Researcher: The target is a response regulator from Echinicola, with this sequence: MSKILILEKDQNFSSNICEILELYNYQTQQCYETHNLLKQIDDFVPDLLILSVSLDQKQSGIELVKKILPDNGLPILFISDQYLSEIFGNELKLMNNALIIYKPFSINQLISSVKEATTKLIN

The starting design is a 68-residue minibinder: MKEVIEALAEALKDAIRDDGMDQDDAFALVREIKRALIKRNGGKPTEETKEFAKKLYEAVDEAAEELQ

A model of the two together, with the target as the first chain:
């Protein structure tokens, strides 16, 4: 059973995502604050990290991952409500362990992206 | 109970389509419905409870997708 960690401050959105993923037989854990992320990764040992590109006004999720999880094999699925700028789009292309999904998305789109992201590690 | 779940699914779709209910609020209602179903079963989630919840989540998803 694949384990998914979700870093998201919006608890309603995060809970909805977790419930949907659990209906599809994933095990989930929620992380609400970035300073807890590394500890939760160490404790939960997820197969996938899901997080928003728009974390706060000072830092994007792409910048966070590059800073604290550089070059590890943990698959990443980014969620964004805006198409990426050229700069962030190019940065994402260089990350061989990352995919992005754009809001609004259907349940089928979410599950398909999760499956795709988790298969990148099993090569 | 299947007829009740189908009626709830249609009501959720109508709330989204006709009354402008936000998709995330509708999903939160499905979570509360699931919780209530589990409580009626003595606190034990069953495969039937999962199937009912899945139908409700998919109904919300369908109606919200139609508006996109």
């Amino acid at each position: 059973m694949s384990k998914i960690l979700i870093l998201e401050k919006d608890q309603n959105f995060s809970s909805n995502i977790c419930e949907i993923l659990e209906l599809y037989n994933y095990q989930t854990q929620q992380c609400y604050e970035t300073h807890n992320l590394l500890k939760q990764i160490d404790d939960f040992v997820p197969d996938l990290l899901i997080l928003s590109v728009s974390l706060d006004q000072k830092q994007s999720g792409i910048e966070l991952v590059k800073k604290i999880l550089p070059d590890n094999g943990l698959p990443i699925l980014f969620i964004s409500d805006q198409y990426l700028s050229e700069i962030f789009g190019n940065e994402l292309k260089l990350m061989n362990n990352a995919l992005i999904i754009y809001k609004p998305f259907s349940i089928n789109q979410l599950i398909s992206s999760v499956k795709e992201a988790t298969t990148k590690l099993i090569n | 109970m299947k007829e009740v779940i189908e009626a709830l699914a249609e009501a959720l779709k109508d709330a989204i389509r006709d009354d402008g209910m936000d998709q995330d609020d509708a999903f939160a209602l499905v979570r509360e419905i699931k919780r209530a179903l589990i409580k009626r079963n003595g606190g034990k989630p069953t495969e039937e409870t999962k199937e009912f919840a899945k139908k409700l989540y998919e109904a919300v998803d369908e109606a919200a997708e139609e508006l996109q």

Where does it sit on the target?

Modeller: All structures and outcomes here are computed predictions, not experimental measurements. The site includes a helical stretch of the target, where polar Asn12, Ser15, Asn16 and Glu19 lie among Phe13, Ile20, Leu23 and Tyr24. Beside it are loop residues Pro104, Phe105 and Ser106, followed by helical Ile107 and Asn108.

From the binder's second helix, Phe27 rests on target Asn16 and Ile20, Arg31 hydrogen-bonds to Asn12 and Asn16, and Lys34 pairs with Glu19. From its third helix, Tyr57 covers target Glu19, Ile20 and Leu23, while Asp61 meets Ser106 and Ile107.

Researcher: With that binder as the baseline, what does Val4Phe/Lys34Tyr do?

Modeller: It gives a predicted gain and becomes the baseline. Position 34 trades its salt bridge with target Glu19 for packing against Glu19 and Leu23, and binder Ala53 also comes against Leu23. A broad ring may suit this partly hydrophobic patch better than lysine. Position 4, in the first helix, has no lasting target contact before or after, but neither edit is tested alone.

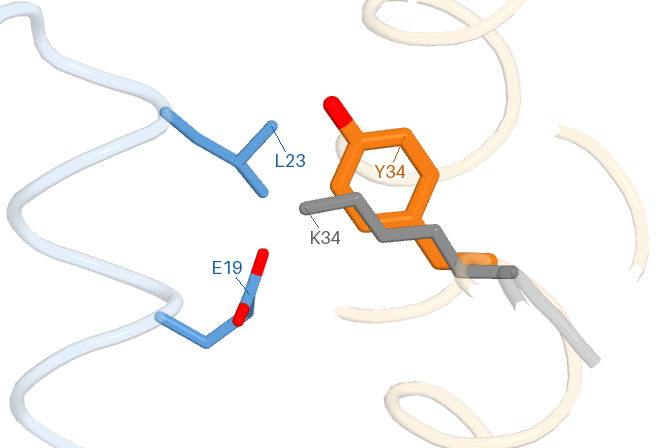
Lys34Tyr beside target Glu19 and Leu23, with the old side chain gray, the new one orange and target residues blue. Only one of the repeated predictions is pictured each time, with dashes for its possible hydrogen bonds; the discussion ignores those that don't recur across predictions.

Researcher: What about Ala28Lys/Tyr57Met?

Modeller: That is a predicted gain, so both edits join the baseline. In the second helix, Lys28 keeps alanine's backbone hydrogen bond with target Asn16 and adds packing against Asn12. Met57 retains target Glu19 and Ile20 but gives up Leu23, as does binder Lys50. Meanwhile, binder Arg35 forms salt bridges with target Glu19 and Glu22. Lysine's reach and methionine's flexibility could each improve the fit.

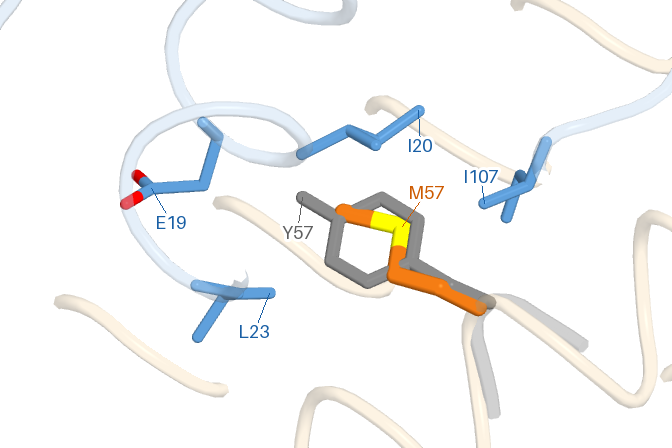
Tyr57Met with target Glu19, Ile20, Leu23 and Ile107.

Researcher: How does Phe27Trp/Gln68Ser fare?

Modeller: It shows a predicted loss, leaving the baseline unchanged. Trp27 still lies against target Asn16 and Ile20, but touches Phe105 instead of Ile107, which the baseline's Phe27 reaches. At the binder's tip, Ser68 keeps the contact with target Pro104. Among other shifts, binder Gln23 gains a hydrogen bond to the target's Phe105 backbone, while binder Glu58 loses its bond to Tyr24. The larger ring may unsettle the fit, though the serine could contribute.

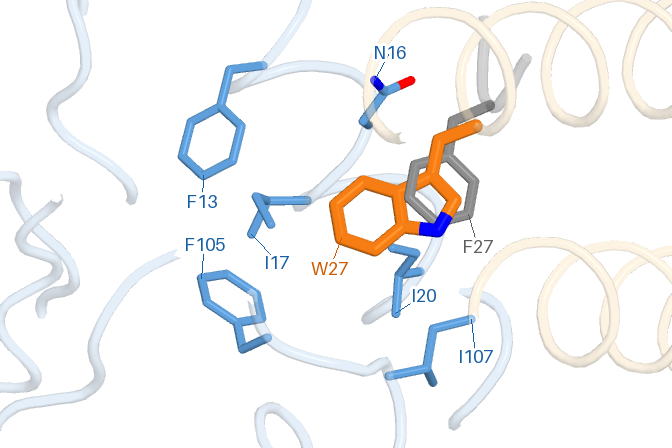
Phe27Trp among target Phe13, Asn16, Ile17, Ile20, Phe105 and Ile107.

Researcher: And Arg35His/Met57Leu?

Modeller: The result is a predicted loss. In the second helix, His35 replaces the salt bridges to target Glu19 and Glu22 with a hydrogen bond to Glu19. Leu57 keeps target Ile20 but exchanges Glu19 for Ile107. Binder Glu58 and Gln68 also let go of target Tyr24 and Pro104, respectively. Branched leucine may fit less easily than methionine, but this mutant alone cannot assign the cost.

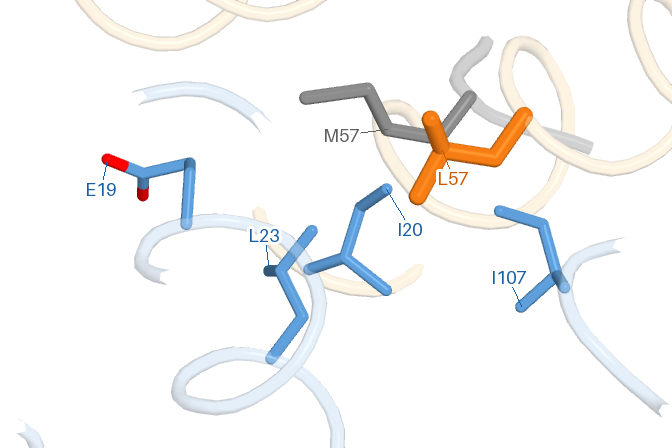
Met57Leu near target Glu19, Ile20, Leu23 and Ile107.

Researcher: What happens with Arg35Gln/Met57Ser at the same positions?

Modeller: A large predicted loss follows. The mutant has no reliable placement on the target, so its contacts are unknown. Serine is probably too short and polar to replace methionine against target Glu19 and Ile20, and glutamine lacks the charge behind arginine's salt bridges.

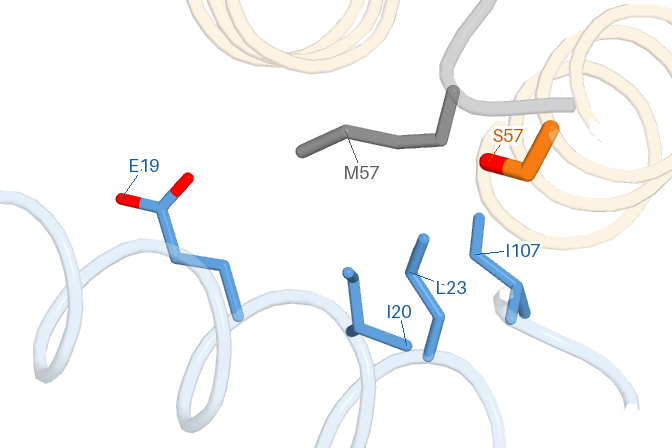
Met57Ser alongside target Glu19, Ile20, Leu23 and Ile107.

Researcher: What is the outcome for Asp24Ser/Glu65Phe?

Modeller: It is a large predicted loss, with no dependable model of the complex. In the baseline, second-helix Asp24 has a backbone hydrogen bond with target Asn16, and third-helix Glu65 hydrogen-bonds to target Ser106. Serine could in principle preserve a backbone bond, whereas a phenyl ring cannot replace glutamate's polar contact. That suggests a cost at 65 without clearing the other edit.

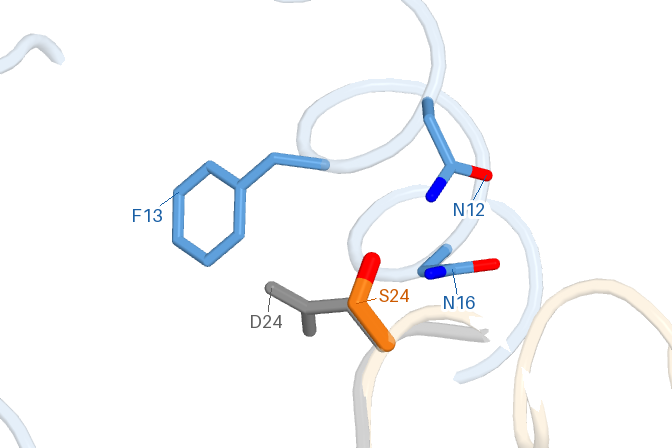
Asp24Ser with target Asn12, Phe13 and Asn16, the mutant overlaid on the baseline's pose.

Researcher: What does Arg31Ala do by itself?

Modeller: It causes a large predicted loss. Binder Arg31 hydrogen-bonds to target Asn12 and Asn16 while lying along Ser15 and Glu19. With alanine, the binder's position becomes uncertain. This single edit shows that the side chain matters, probably because it combines a long stem for packing with a tip that donates hydrogen bonds.

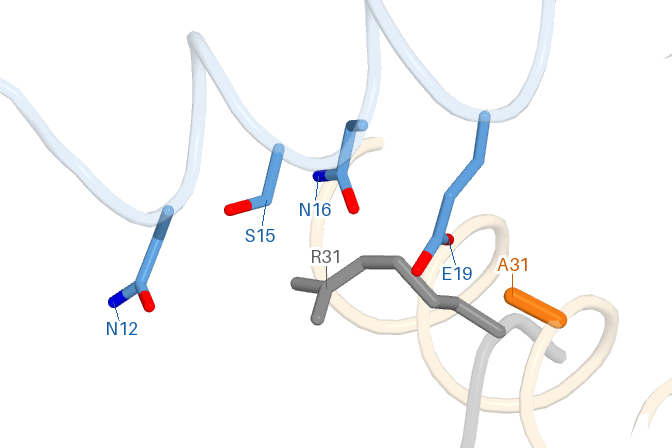
Arg31Ala facing target Asn12, Ser15, Asn16 and Glu19.

Researcher: How about Arg31Leu/Glu58Thr?

Modeller: Here too the predicted loss is large. Leu31 touches target Asn16 and Ile20, but cannot supply arginine's hydrogen bonds. In the third helix, Thr58 loses glutamate's bond to target Tyr24 and finds no consistent partner. The binder shifts, and although its Arg35 now bonds to target Asn16, its Phe27 leaves Asn16 and Ile20. The original polar contacts may help keep the helices aligned on the site.

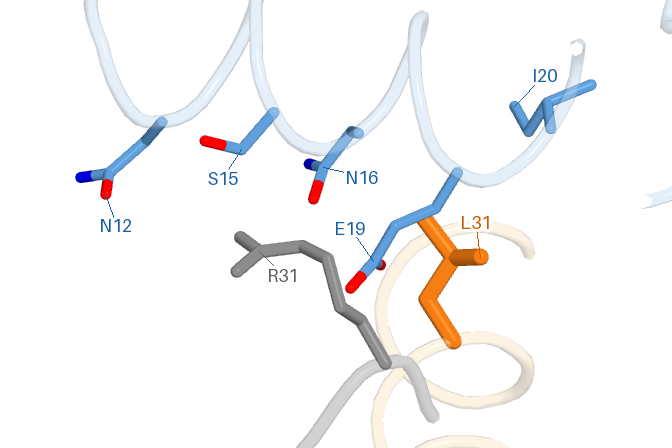
Arg31Leu with target Asn12, Ser15, Asn16, Glu19 and Ile20.

Researcher: Where does Phe27Leu/Lys28Thr come out?

Modeller: It comes out as a predicted loss. Leu27 keeps target Asn16 but no longer reaches Ile20 or Ile107. Thr28 hydrogen-bonds to target Asn12 and Asn16, while binder Glu58 loses its bond to Tyr24. Added polar bonding at 28 apparently cannot make up for what goes missing, including the ring's cover over the isoleucines.

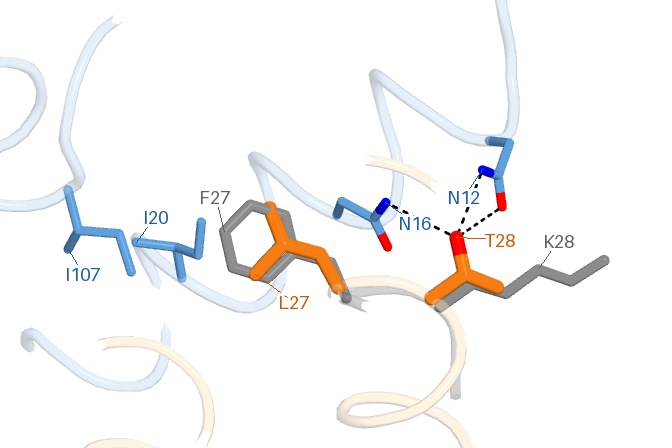
Phe27Leu/Lys28Thr beside target Asn12, Asn16, Ile20 and Ile107.

Researcher: What follows from Glu58Asp?

Modeller: A large predicted loss, and the binder cannot be placed with confidence. Aspartate keeps the negative charge but is one methylene shorter, so it may fall short of target Tyr24, which Glu58 hydrogen-bonds to. Charge alone seems insufficient at this position.

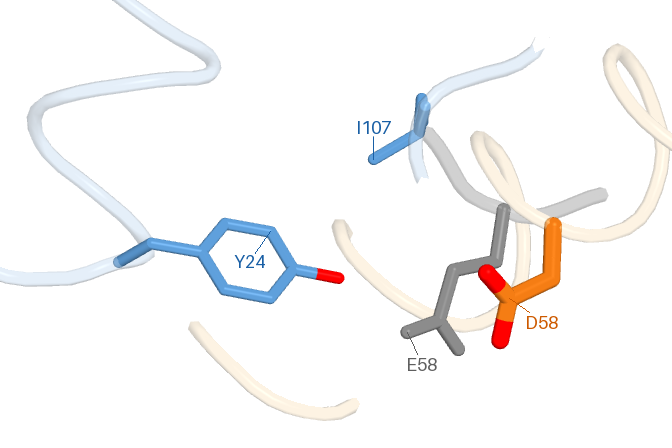
Glu58Asp near target Tyr24 and Ile107.

Researcher: And Arg35His on its own?

Modeller: This brings a predicted gain and is carried into the baseline. The salt bridges to target Glu19 and Glu22 disappear, but His35 both hydrogen-bonds to Glu19 and rests against it. Binder Arg31 also adds packing with target Asn16. A compact polar ring may fit more snugly, and exposed salt bridges often contribute little because water competes for the charges. The earlier loss with Arg35His/Met57Leu therefore points to leucine, at least in that pairing.

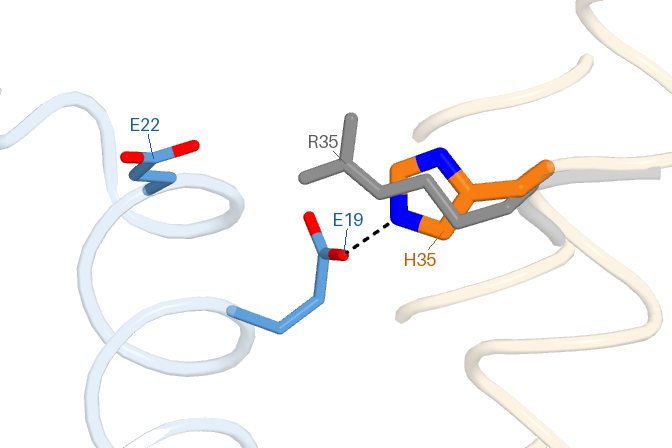
Arg35His with target Glu19 and Glu22.

Researcher: How does Lys50Trp/Ala53Leu compare with that baseline?

Modeller: It suffers a large predicted loss, and no clear binding arrangement emerges. Both positions are in the third helix, where Lys50 only grazes target Leu23 and Ala53 sits against it. Enlarging them may crowd a spot where the helix already comes close, though either edit could be responsible.

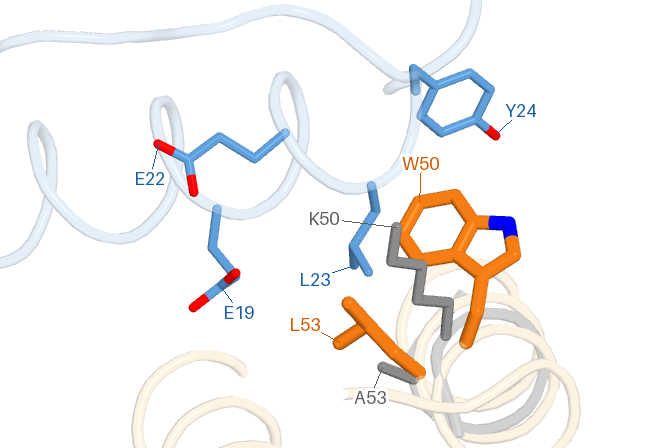
Lys50Trp/Ala53Leu superimposed on the baseline's pose, with target Glu19, Glu22, Leu23 and Tyr24.

Researcher: What about Arg31Lys/His35Asp?

Modeller: The predicted loss is large, with the new contacts unresolved. Lysine preserves the charge at 31 but lacks the flat, branched tip with which arginine can span target Asn12 and Asn16. Aspartate puts a negative charge where histidine bonds to target Glu19, so repulsion is another plausible cause.

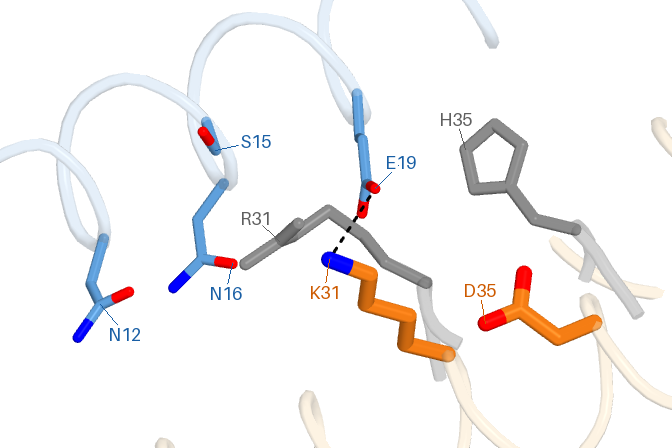
Arg31Lys/His35Asp opposite target Asn12, Ser15, Asn16 and Glu19.

Researcher: What does Phe27Trp/Asp61Glu give?

Modeller: It gives a large predicted loss and no trustworthy pose. Binder Asp61 nestles against target Ser106 and Ile107 and hydrogen-bonds to the Ile107 backbone, a geometry that longer glutamate may overshoot. Binder Phe27 also touches Ile107, so both edits add bulk around the same residue. Tryptophan appears in an earlier losing mutant, but neither case isolates it.

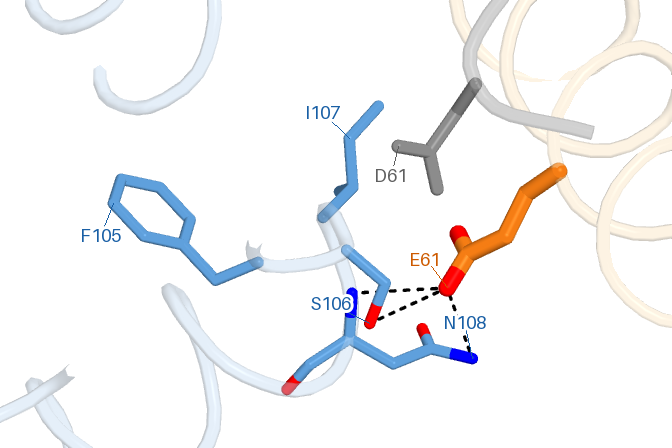
Asp61Glu beside target Phe105, Ser106, Ile107 and Asn108.

Researcher: And Lys28Ser/Glu58Ser?

Modeller: That mutant has a predicted loss. Ser28 keeps the backbone bond with target Asn16 and replaces lysine's packing with hydrogen bonds to Asn12 and Asn16. Ser58 loses target Tyr24 and merely brushes Ile107, consistent with a need for glutamate's reach. The contacts do not explain why this pair costs less than Glu58Asp does.

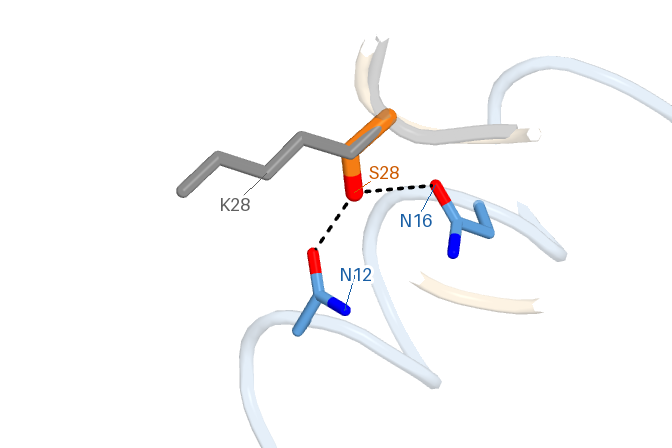
Lys28Ser with target Asn12 and Asn16.

Researcher: How does Asp25Trp/Phe27Tyr turn out?

Modeller: There is a large predicted loss, and the docking is uncertain. Tyrosine adds a hydroxyl to the ring that lies against target Asn16, Ile20 and Ile107, and burying it without a partner could be costly. Binder Asp25, in the second helix, only skims target Asn12, but a bulky tryptophan there may cause its own trouble.

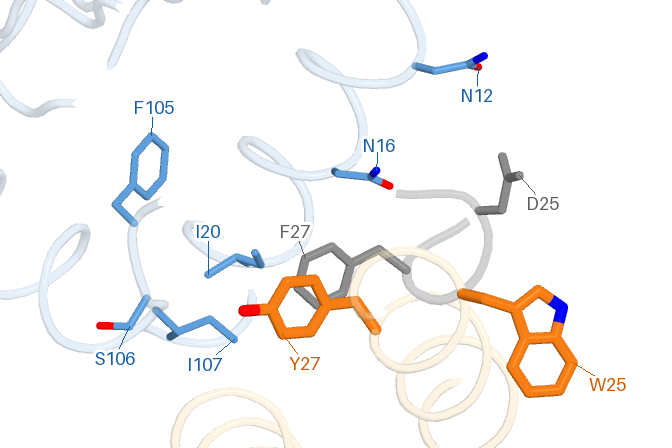
Asp25Trp/Phe27Tyr among target Asn12, Asn16, Ile20, Phe105, Ser106 and Ile107.

Researcher: What is the effect of Ala53Glu?

Modeller: It produces a large predicted loss, leaving the binder without a well-defined position. Alanine's methyl group fits against target Leu23, whereas glutamate brings both length and charge to that hydrophobic contact. Crowding, the cost of burying a charge, or both could explain the result.

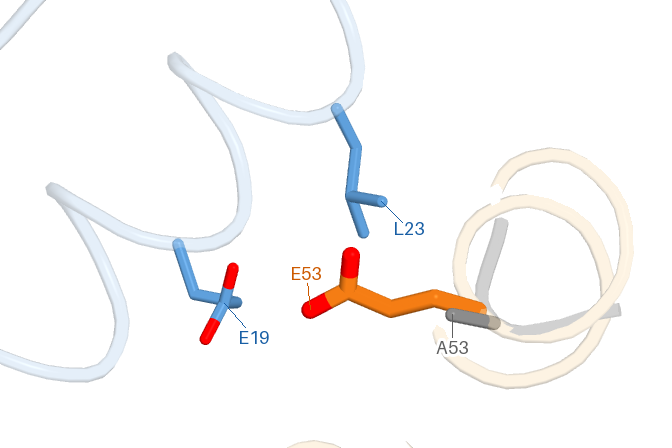
Ala53Glu overlaid on the baseline's pose, near target Glu19 and Leu23.

Researcher: What happens with Phe27Arg/Asp61Ser?

Modeller: The pair leads to a large predicted loss, with no credible pose to inspect. Arginine puts a charge where phenylalanine covers target Ile20 and Ile107, and serine may be too short to keep aspartate's hydrogen bond to the Ile107 backbone. Their separate effects are unknown.

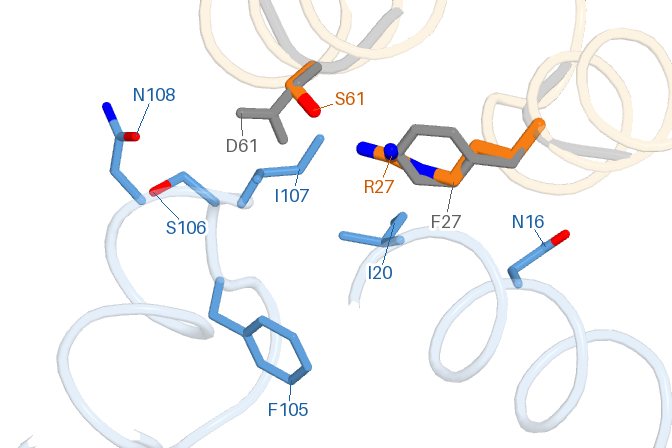
Phe27Arg/Asp61Ser with target Asn16, Ile20, Phe105, Ser106, Ile107 and Asn108.

Researcher: Which design is best overall?

Modeller: The baseline carrying Val4Phe/Ala28Lys/Lys34Tyr/Arg35His/Tyr57Met, which shows a large predicted gain over the start and a confidently modelled interface. Its sequence is: MKEFIEALAEALKDAIRDDGMDQDDAFKLVREIYHALIKRNGGKPTEETKEFAKKLMEAVDEAAEELQ

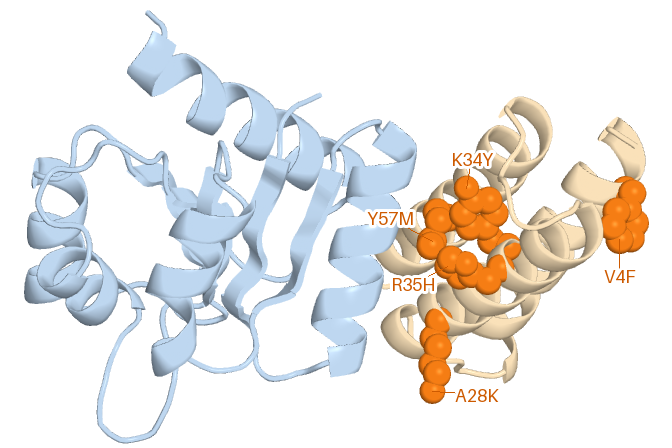
The whole final complex, with the target pale blue, the binder pale orange and side chains that differ from the start as orange spheres.

Researcher: So what does this target want from a binder?

Modeller: The predictions favor two helices that cover its hydrophobic patch and surround it with well-placed hydrogen bonds. Single edits give the clearest evidence. They favor arginine at binder position 31 for target Asn12 and Asn16, glutamate at 58 to reach Tyr24, small, nonpolar alanine at 53 against Leu23, and histidine over arginine at 35 beside Glu19.

Paired edits give more tentative support to phenylalanine at 27 over target Ile20 and Ile107, flexible methionine at 57 against Glu19 and Ile20, tyrosine at 34 by Leu23, and lysine at 28 along Asn12. They also favor keeping binder Asp61 and Glu65 as hydrogen-bond partners for target Ile107 and Ser106, respectively.

The predictions argue against shortening the side chains at 31 and 58, adding bulk or charge at 53, and assuming that a similar residue will serve at 27. At this site, reach and shape appear to count for more than keeping a charge or a salt bridge.